Q: The target is a glutathione-dependent peroxiredoxin from Pseudomonadota: MMLSTPLPSTTLWRLDEQGVSSGNSLQWLGQGKVLLIGVPGAFTPTCSNQHLPGLLASKDALQAAGITMLACMAVNDAFVMAAWGRQLGAEESIQMLSDGQAELTLALGLQQDASARGMGIRCKRFALLLENGVITRTWVDEPGRFELTSAEHILAELG

The starting design is an 82-residue minibinder: SRRLYERALRLFSEEERRFFREYRRELERARSVREARRVLEARLREVERELSERQAFRFSVAAWSALIEVVLELRRARRRRQ

In silico complex, binder last:
């Protein structure tokens, strides 16, 4: 039996009309039923051509399963995350959040060392189901894999 | 969502439409989510090889939308049998 765990309270970043804003992870993600996706990096092929398109395609089904917010984080700055969200057409569907200091990534223990690819410390590909700020489900894909965190896998497990 | 899918379809070239029709036929024969996923992955690899980066991206948006429809249909069929 896996114990439910509060989402770590850390700083996240996003680009809004005022510029780059910082905020508390629990303040931004702590209400309702949130699906938080972590990806190794914005603009990378799997994230851009598979993971995010699948999530976008699943929005209505995820909402029917009770999800009130979709969010995506990566260890990239807020400018990169916002530009990536615009390219994907995700701006009105998925909150594109920067874990640019890797603070939430490290607090979750979901880091990977991508220095061999010139990317430094990044998060693993993961998905968290958050219920009022508490992690109730966790999916993590092994490096190089995209299966357990896919929208179709998550939909199957939620329904 | 549905709007992204419809927009992608409107922008398809003749070659993209041919790839997508072939994909749809294969997808409709899938009997499980795993089989449908394999069909998608194989077709995406082909598209990435044969089409430009921009074409491959819009194909993937449409392809994932179609996959999710099949996943939901398979779930509904399973529930009706239970």
């Amino acid at each position: 039996m896996m114990l439910s765990t509060p989402l770590p309270s850390t700083t996240l970043w996003r680009l809004d009309e005022q510029g780059v804003s910082s905020g508390n992870s629990l303040q931004w993600l702590g209400q309702g039923k949130v699906l938080l996706i972590g990806v190794p990096g914005a603009f990378t092929p799997t994230c851009s051509n598979q993971h995010l398109p699948g999530l976008l395609a699943s929005k209505d089904a995820l909402q029917a399963a009770g999800i009130t917010m979709l969010a995506c984080m990566a260890v990239n700055d807020a400018f990169v995350m916002a530009a990536w969200g615009r390219q994907l057409g995700a701006e009105e569907s998925i909150q594109m959040l920067s874990d640019g200091q890797a603070e939430l990534t490290l607090a979750l223990g979901l880091q990977q060392d991508a220095s061999a690819r010139g990317m430094g410390i990044r998060c693993k590909r993961f998905a968290l189901l958050l219920e009022n700020g508490v992690i109730t489900r966790t999916w993590v894909d092994e490096p190089g894999r995209f299966e357990l965190t896919s929208a179709e896998h998550i939909l199957a497990e939620l329904g | 969502s549905r709007r992204l899918y419809e927009r992608a379809l409107r922008l398809f070239s003749e070659e993209e439409r041919r790839f997508f029709r072939e994909y749809r036929r294969e997808l409709e024969r899938a009997r499980s989510v795993r089989e449908a996923r394999r069909v998608l992955e194989a077709r995406l690899r082909e598209v990435e090889r044969e089409l430009s980066e921009r074409q491959a991206f819009r194909f993937s948006v449409a392809a994932w939308s179609a996959l999710i429809e099949v996943v939901l249909e398979l779930r509904r069929a399973r529930r009706r049998r239970q």

How does it sit on the target?

A: Every structure and outcome described here is computed, and none is measured. The binder mainly uses helix 4, where W64 lies against target Q50, P53, G54, F146 and E152. F57, I68, V71 and L72 extend the packing, while S60 and W64 hydrogen-bond to the backbone of target N49. From helix 3, R37 reaches target F146 and E152, and from helix 1, L4 meets target L56.

Q: What does L44->K/R75->Y do to the binder?

A: The predicted effect is negative, so the starting design remains the incumbent, the best so far. L44 in helix 3 rests against target Q50, and R75 in helix 4 grazes target L155 and G159. The variant cannot be placed reliably, and neither mutation can be singled out.

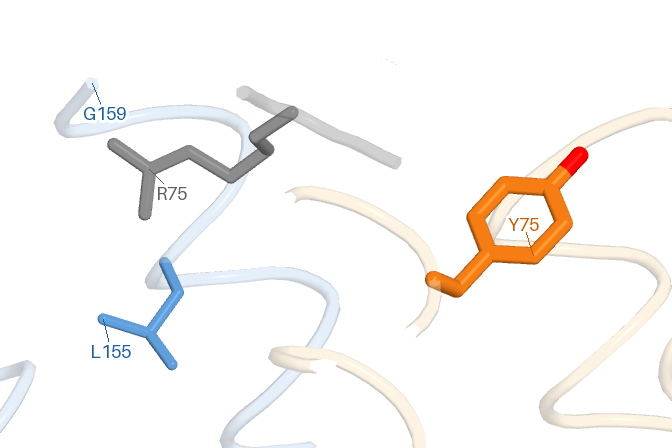
R75->Y overlaid on the earlier pose, with the old side chain gray, the new one orange and target L155 and G159 blue. In every panel, a dashed line is a polar contact in that particular model; the discussion ignores those that don't recur across predictions.

Q: What about S1->I/L72->M?

A: This variant comes out behind in the prediction. S1, at the binder's tip, only brushes target L56 and A57, while L72 sits against target A61. The new binding arrangement is too uncertain to show why these hydrophobic replacements fare worse.

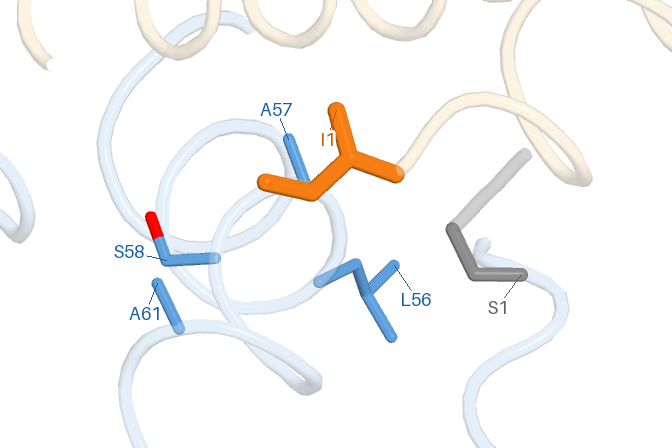
S1->I beside target L56, A57, S58 and A61.

Q: And E22->R/R75->F?

A: It is expected to be a weaker binder and is dropped. E22 in helix 2 has no lasting contact with the target, and R75 only skims it. The variant finds no dependable placement, which those sparse contacts do not explain.

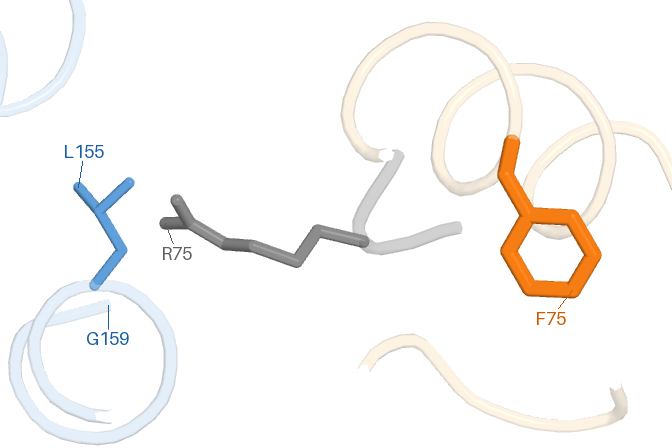
R75->F overlaid on the earlier pose, near target L155 and G159.

Q: How does E53->G fare?

A: The prediction is essentially unchanged, and the incumbent stays. Neither glutamate nor glycine engages the target from this position in helix 4.

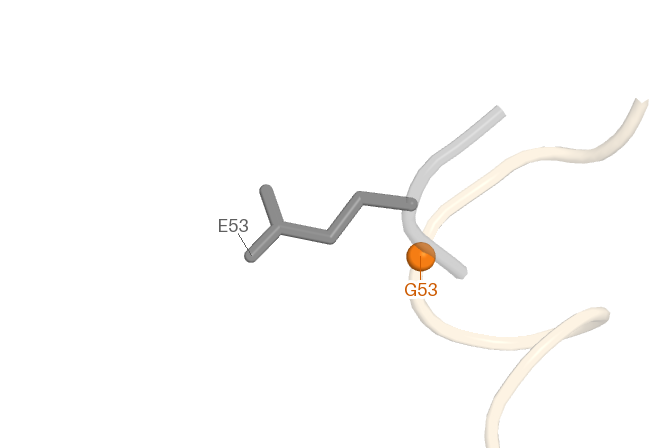
E53->G, with no target residue near enough to draw.

Q: What happens with S65->F?

A: The modelled interaction gets much stronger, and this variant becomes the incumbent. S65 in helix 4 hardly reaches target A57, whereas phenylalanine packs against it. Elsewhere, binder L4 gains packing with target G89 and binder S60 with target N49, while I68 loses target S58. Alanine's small side chain probably leaves room for a broad ring to cover nonpolar surface that serine leaves open.

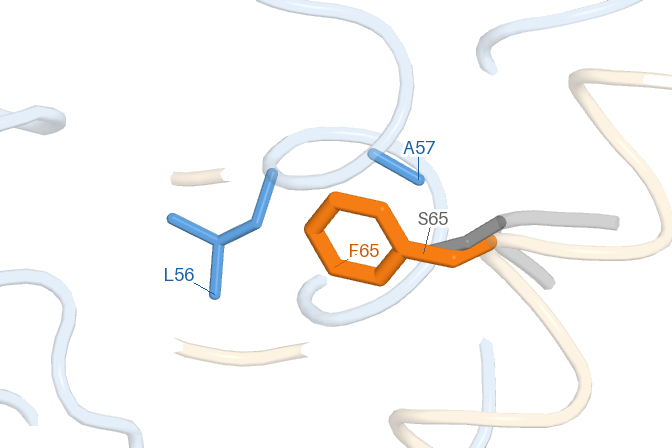
S65->F beside target L56 and A57.

Q: What comes of F65->V/R75->K?

A: The predicted effect is strongly negative, so F65 and R75 stay. Valine still touches target A57, lysine hydrogen-bonds to the backbone of target L155, and binder S1 now lies against target A57. However, binder L4, L44 and S60 lose their packing with target G89, Q50 and N49, respectively. Valine, smaller and less suited to a helix, may seat the binder less well, though the lysine could share the blame.

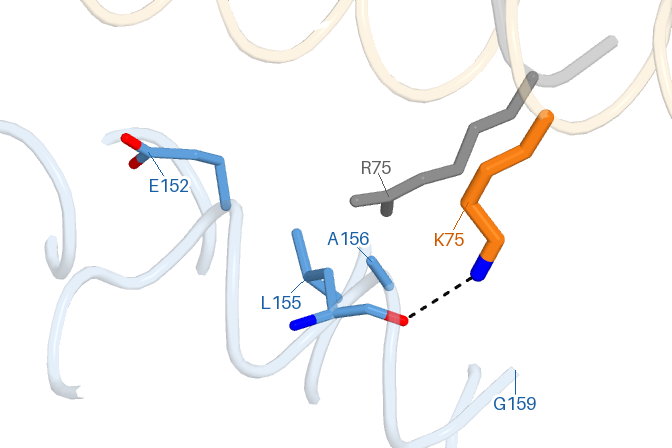
R75->K with target E152, L155, A156 and G159.

Q: And R37->M/E41->L, in helix 3?

A: This pair comes out far behind in the prediction. R37 lies against target F146, hydrogen-bonds to its backbone and forms a salt bridge with target E152, while E41 just brushes target Q50. The variant has no trustworthy placement. Methionine cannot replace arginine's polar bonds, a plausible cause, although the two mutations are not separated.

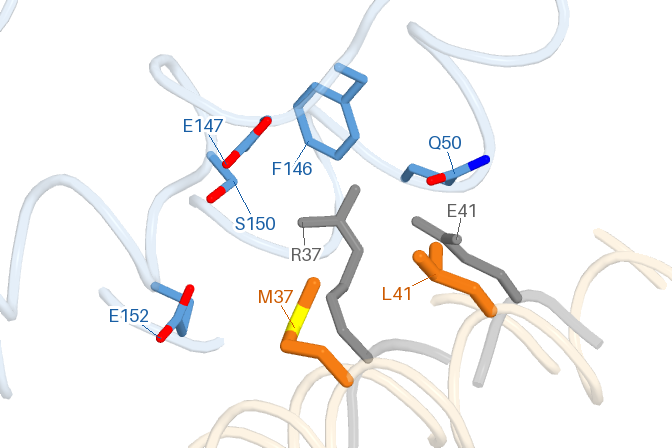
R37->M/E41->L with target Q50, F146, E147, S150 and E152.

Q: What does S60->D do?

A: The variant is expected to be a much weaker binder. S60 fits against target N49, and with aspartate there the binder no longer settles into a clear position. The spot probably has too little room or water for a larger, charged group.

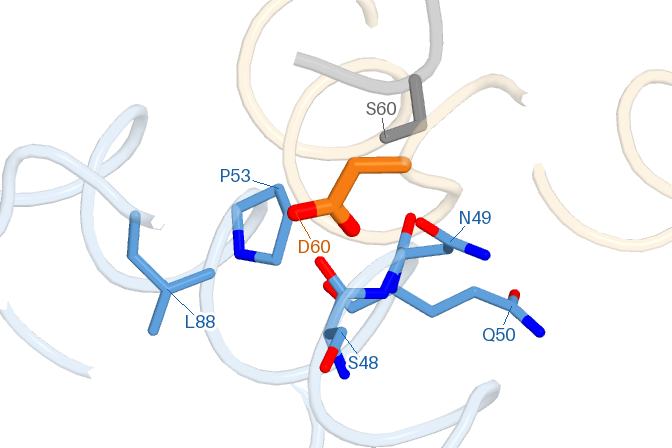
S60->D overlaid on the earlier pose, near target S48, N49, Q50, P53 and L88.

Q: What about L67->Y/R75->F?

A: The predicted effect is positive, and both mutations carry forward. L67 in helix 4 makes no regular target contact, but tyrosine reaches target E152, packing against it and forming a hydrogen bond, as binder W64 gives up that residue. F75 rests on target A156, which arginine only grazed. A hydroxyl suits glutamate and a ring suits alanine's methyl group, so either could contribute.

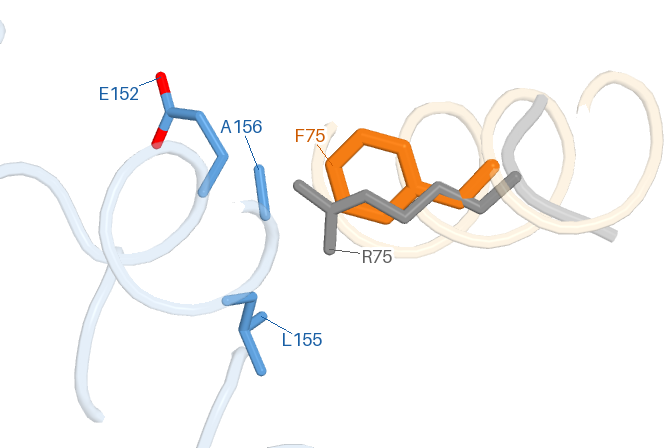
R75->F beside target E152, L155 and A156.

Q: How does A56->L/W64->Y compare?

A: It comes out ahead in the prediction and becomes the incumbent. Binder A56 in helix 4 has no steady partner, whereas the longer leucine reaches target N49. Y64 keeps tryptophan's packing with target Q50, P53 and G54, loses target F146, and trades the hydrogen bond to target N49's backbone for one to Q50. The gain could come from the added packing, the new bond or both.

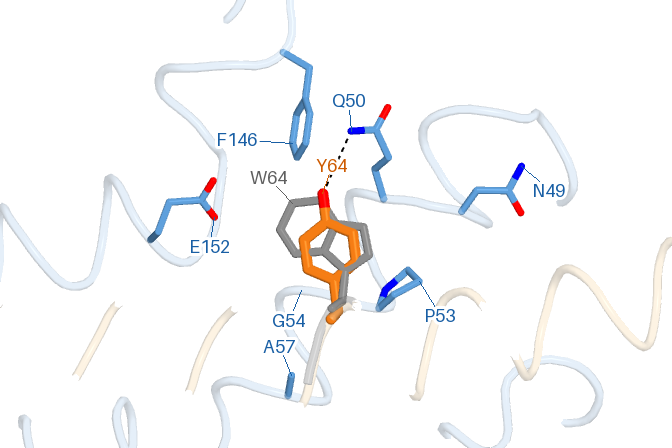
W64->Y with target N49, Q50, P53, G54 and F146 among its neighbours.

Q: What if position 75 reverts, with F75->R?

A: The predicted effect is neutral, and the incumbent keeps F75. The ring lies against target L155 and A156, while arginine retains A156 and hydrogen-bonds to the backbone of target E152. Either appears to serve, which suggests that Y67 mattered more in the earlier pair.

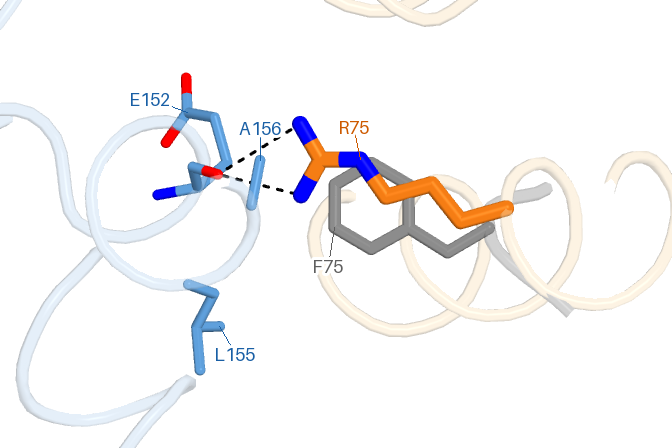
F75->R beside target E152, L155 and A156.

Q: And A77->E?

A: The modelled interaction stays about the same, and the mutation is not kept. Neither side chain at this helix 4 position makes a sustained contact with the target.

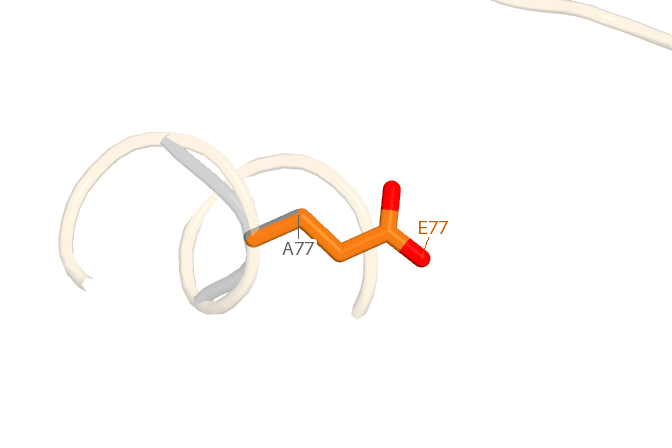
A77->E, with no target residue close enough to show.

Q: What happens with F57->A/A66->P?

A: The modelled interaction gets much weaker. Binder F57 nestles against target S48, Q87 and L88, A66 has no regular partner, and the variant cannot be positioned with confidence. Losing the ring could matter, and so could proline, which tends to break a helix.

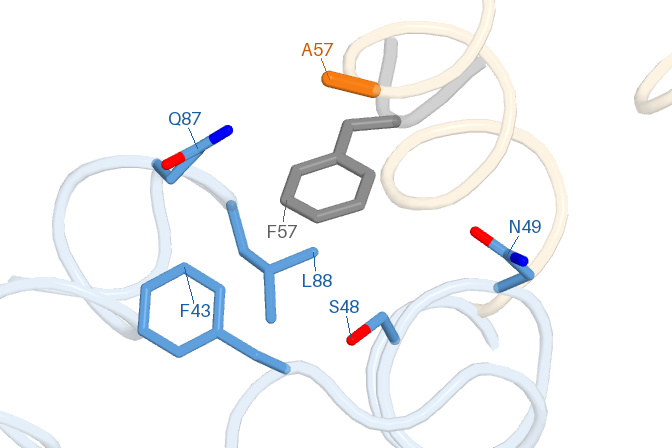
F57->A overlaid on the earlier pose, near target F43, S48, N49, Q87 and L88.

Q: And with F57->A/S60->A?

A: This variant comes out about level in the prediction, leaving the incumbent in place. Alanine at binder position 57 loses the ring's contacts, while A60 touches target N49 as serine does. F57 therefore looks dispensable, unless A60 compensates for it, and proline becomes the likelier cause of the previous result.

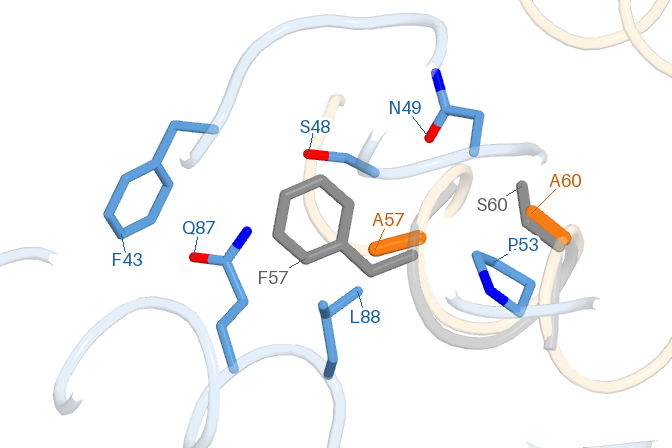
F57->A/S60->A with target F43, S48, N49, P53, Q87 and L88.

Q: How does F65->V/I68->H fare?

A: It falls far behind in the prediction. Binder F65 covers target L56 and A57, and I68 also meets target A57. No reliable arrangement emerges for the variant. Shrinking one side chain and making the other more polar probably spoils this hydrophobic patch. Both variants with V65 do very poorly, but neither tests it alone.

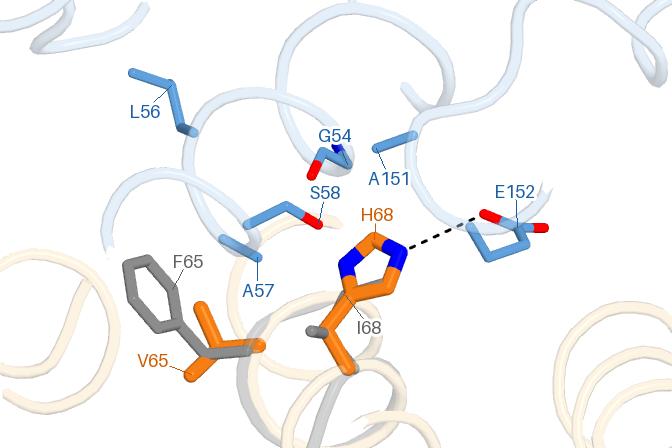
F65->V/I68->H with target G54, L56, A57, S58, A151 and E152.

Q: What does Q82->R do?

A: Predicted binding hardly moves, so Q82 stays. This is the binder's C-terminal residue, and neither version holds a contact with the target.

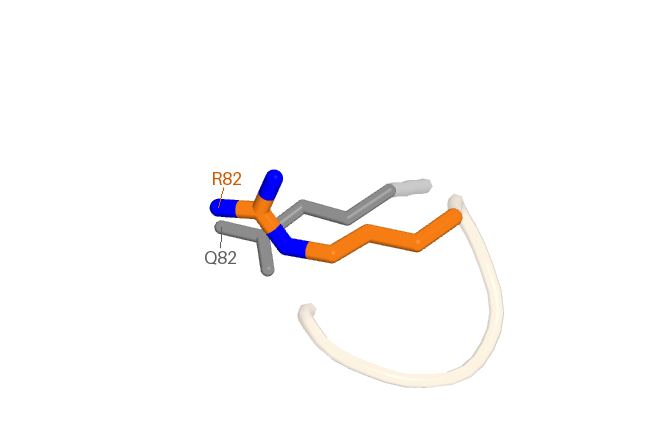
Q82->R, with no target residue within drawing range.

Q: What about S1->K/R37->L?

A: A much weaker binder is expected, and the incumbent stands. S1 only skims target D60, whereas R37 bonds to target F146 and E152. The variant's placement is unresolved. As with methionine, losing arginine's charge and hydrogen bonds is the likelier cause, though an effect of K1 cannot be excluded.

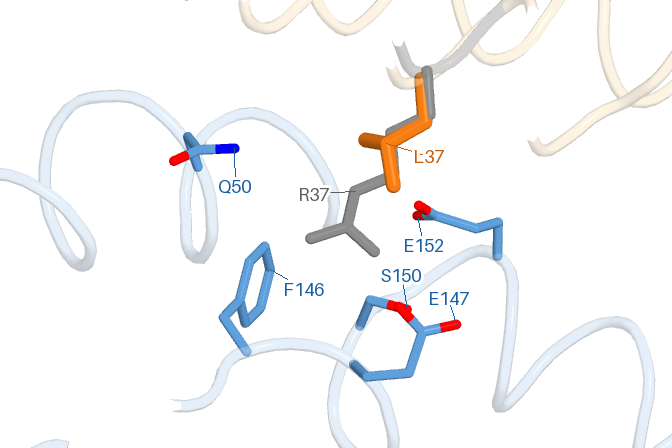
R37->L overlaid on the earlier pose, near target Q50, F146, E147, S150 and E152.

Q: Which design is best overall?

A: The one carrying A56->L/W64->Y/S65->F/L67->Y/R75->F, which comes out far ahead of the start in the prediction and has a confidently modelled interface. Its sequence is: SRRLYERALRLFSEEERRFFREYRRELERARSVREARRVLEARLREVERELSERQLFRFSVAAYFAYIEVVLELFRARRRRQ

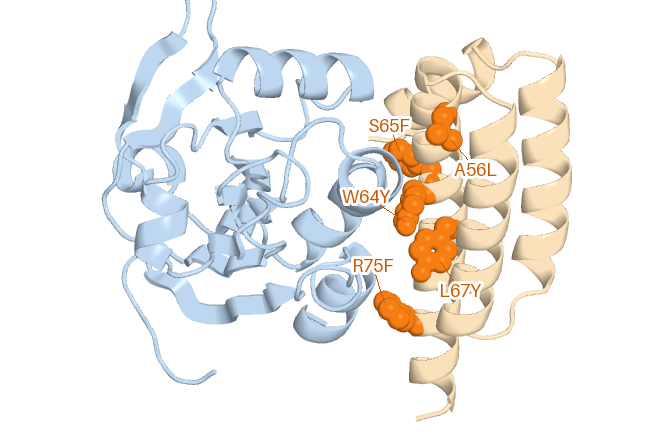
The final complex, with the target pale blue, the binder pale orange and the side chains that differ from the start as orange spheres.

Q: What does this target want from a binder?

A: The predictions favor a helix that covers target L56 and A57 with hydrophobic side chains. Phenylalanine at binder position 65 has the clearest support, with I68 beside it. They also favor a small, uncharged residue at position 60, against target N49. On evidence from paired mutations, they favor R37 for target F146 and E152, Y67 for target E152, and Y64 with binder L56 for target Q50 and N49. That arginine and those tyrosines each combine packing with hydrogen bonding.

Binder position 75 accepts phenylalanine or arginine, 57 accepts alanine alongside A60, and 53, 77 and 82 tolerate the mutations tried. The predictions argue against aspartate at 60 and, less directly, against nonpolar replacements for R37, valine at 65, histidine at 68 and proline within helix 4.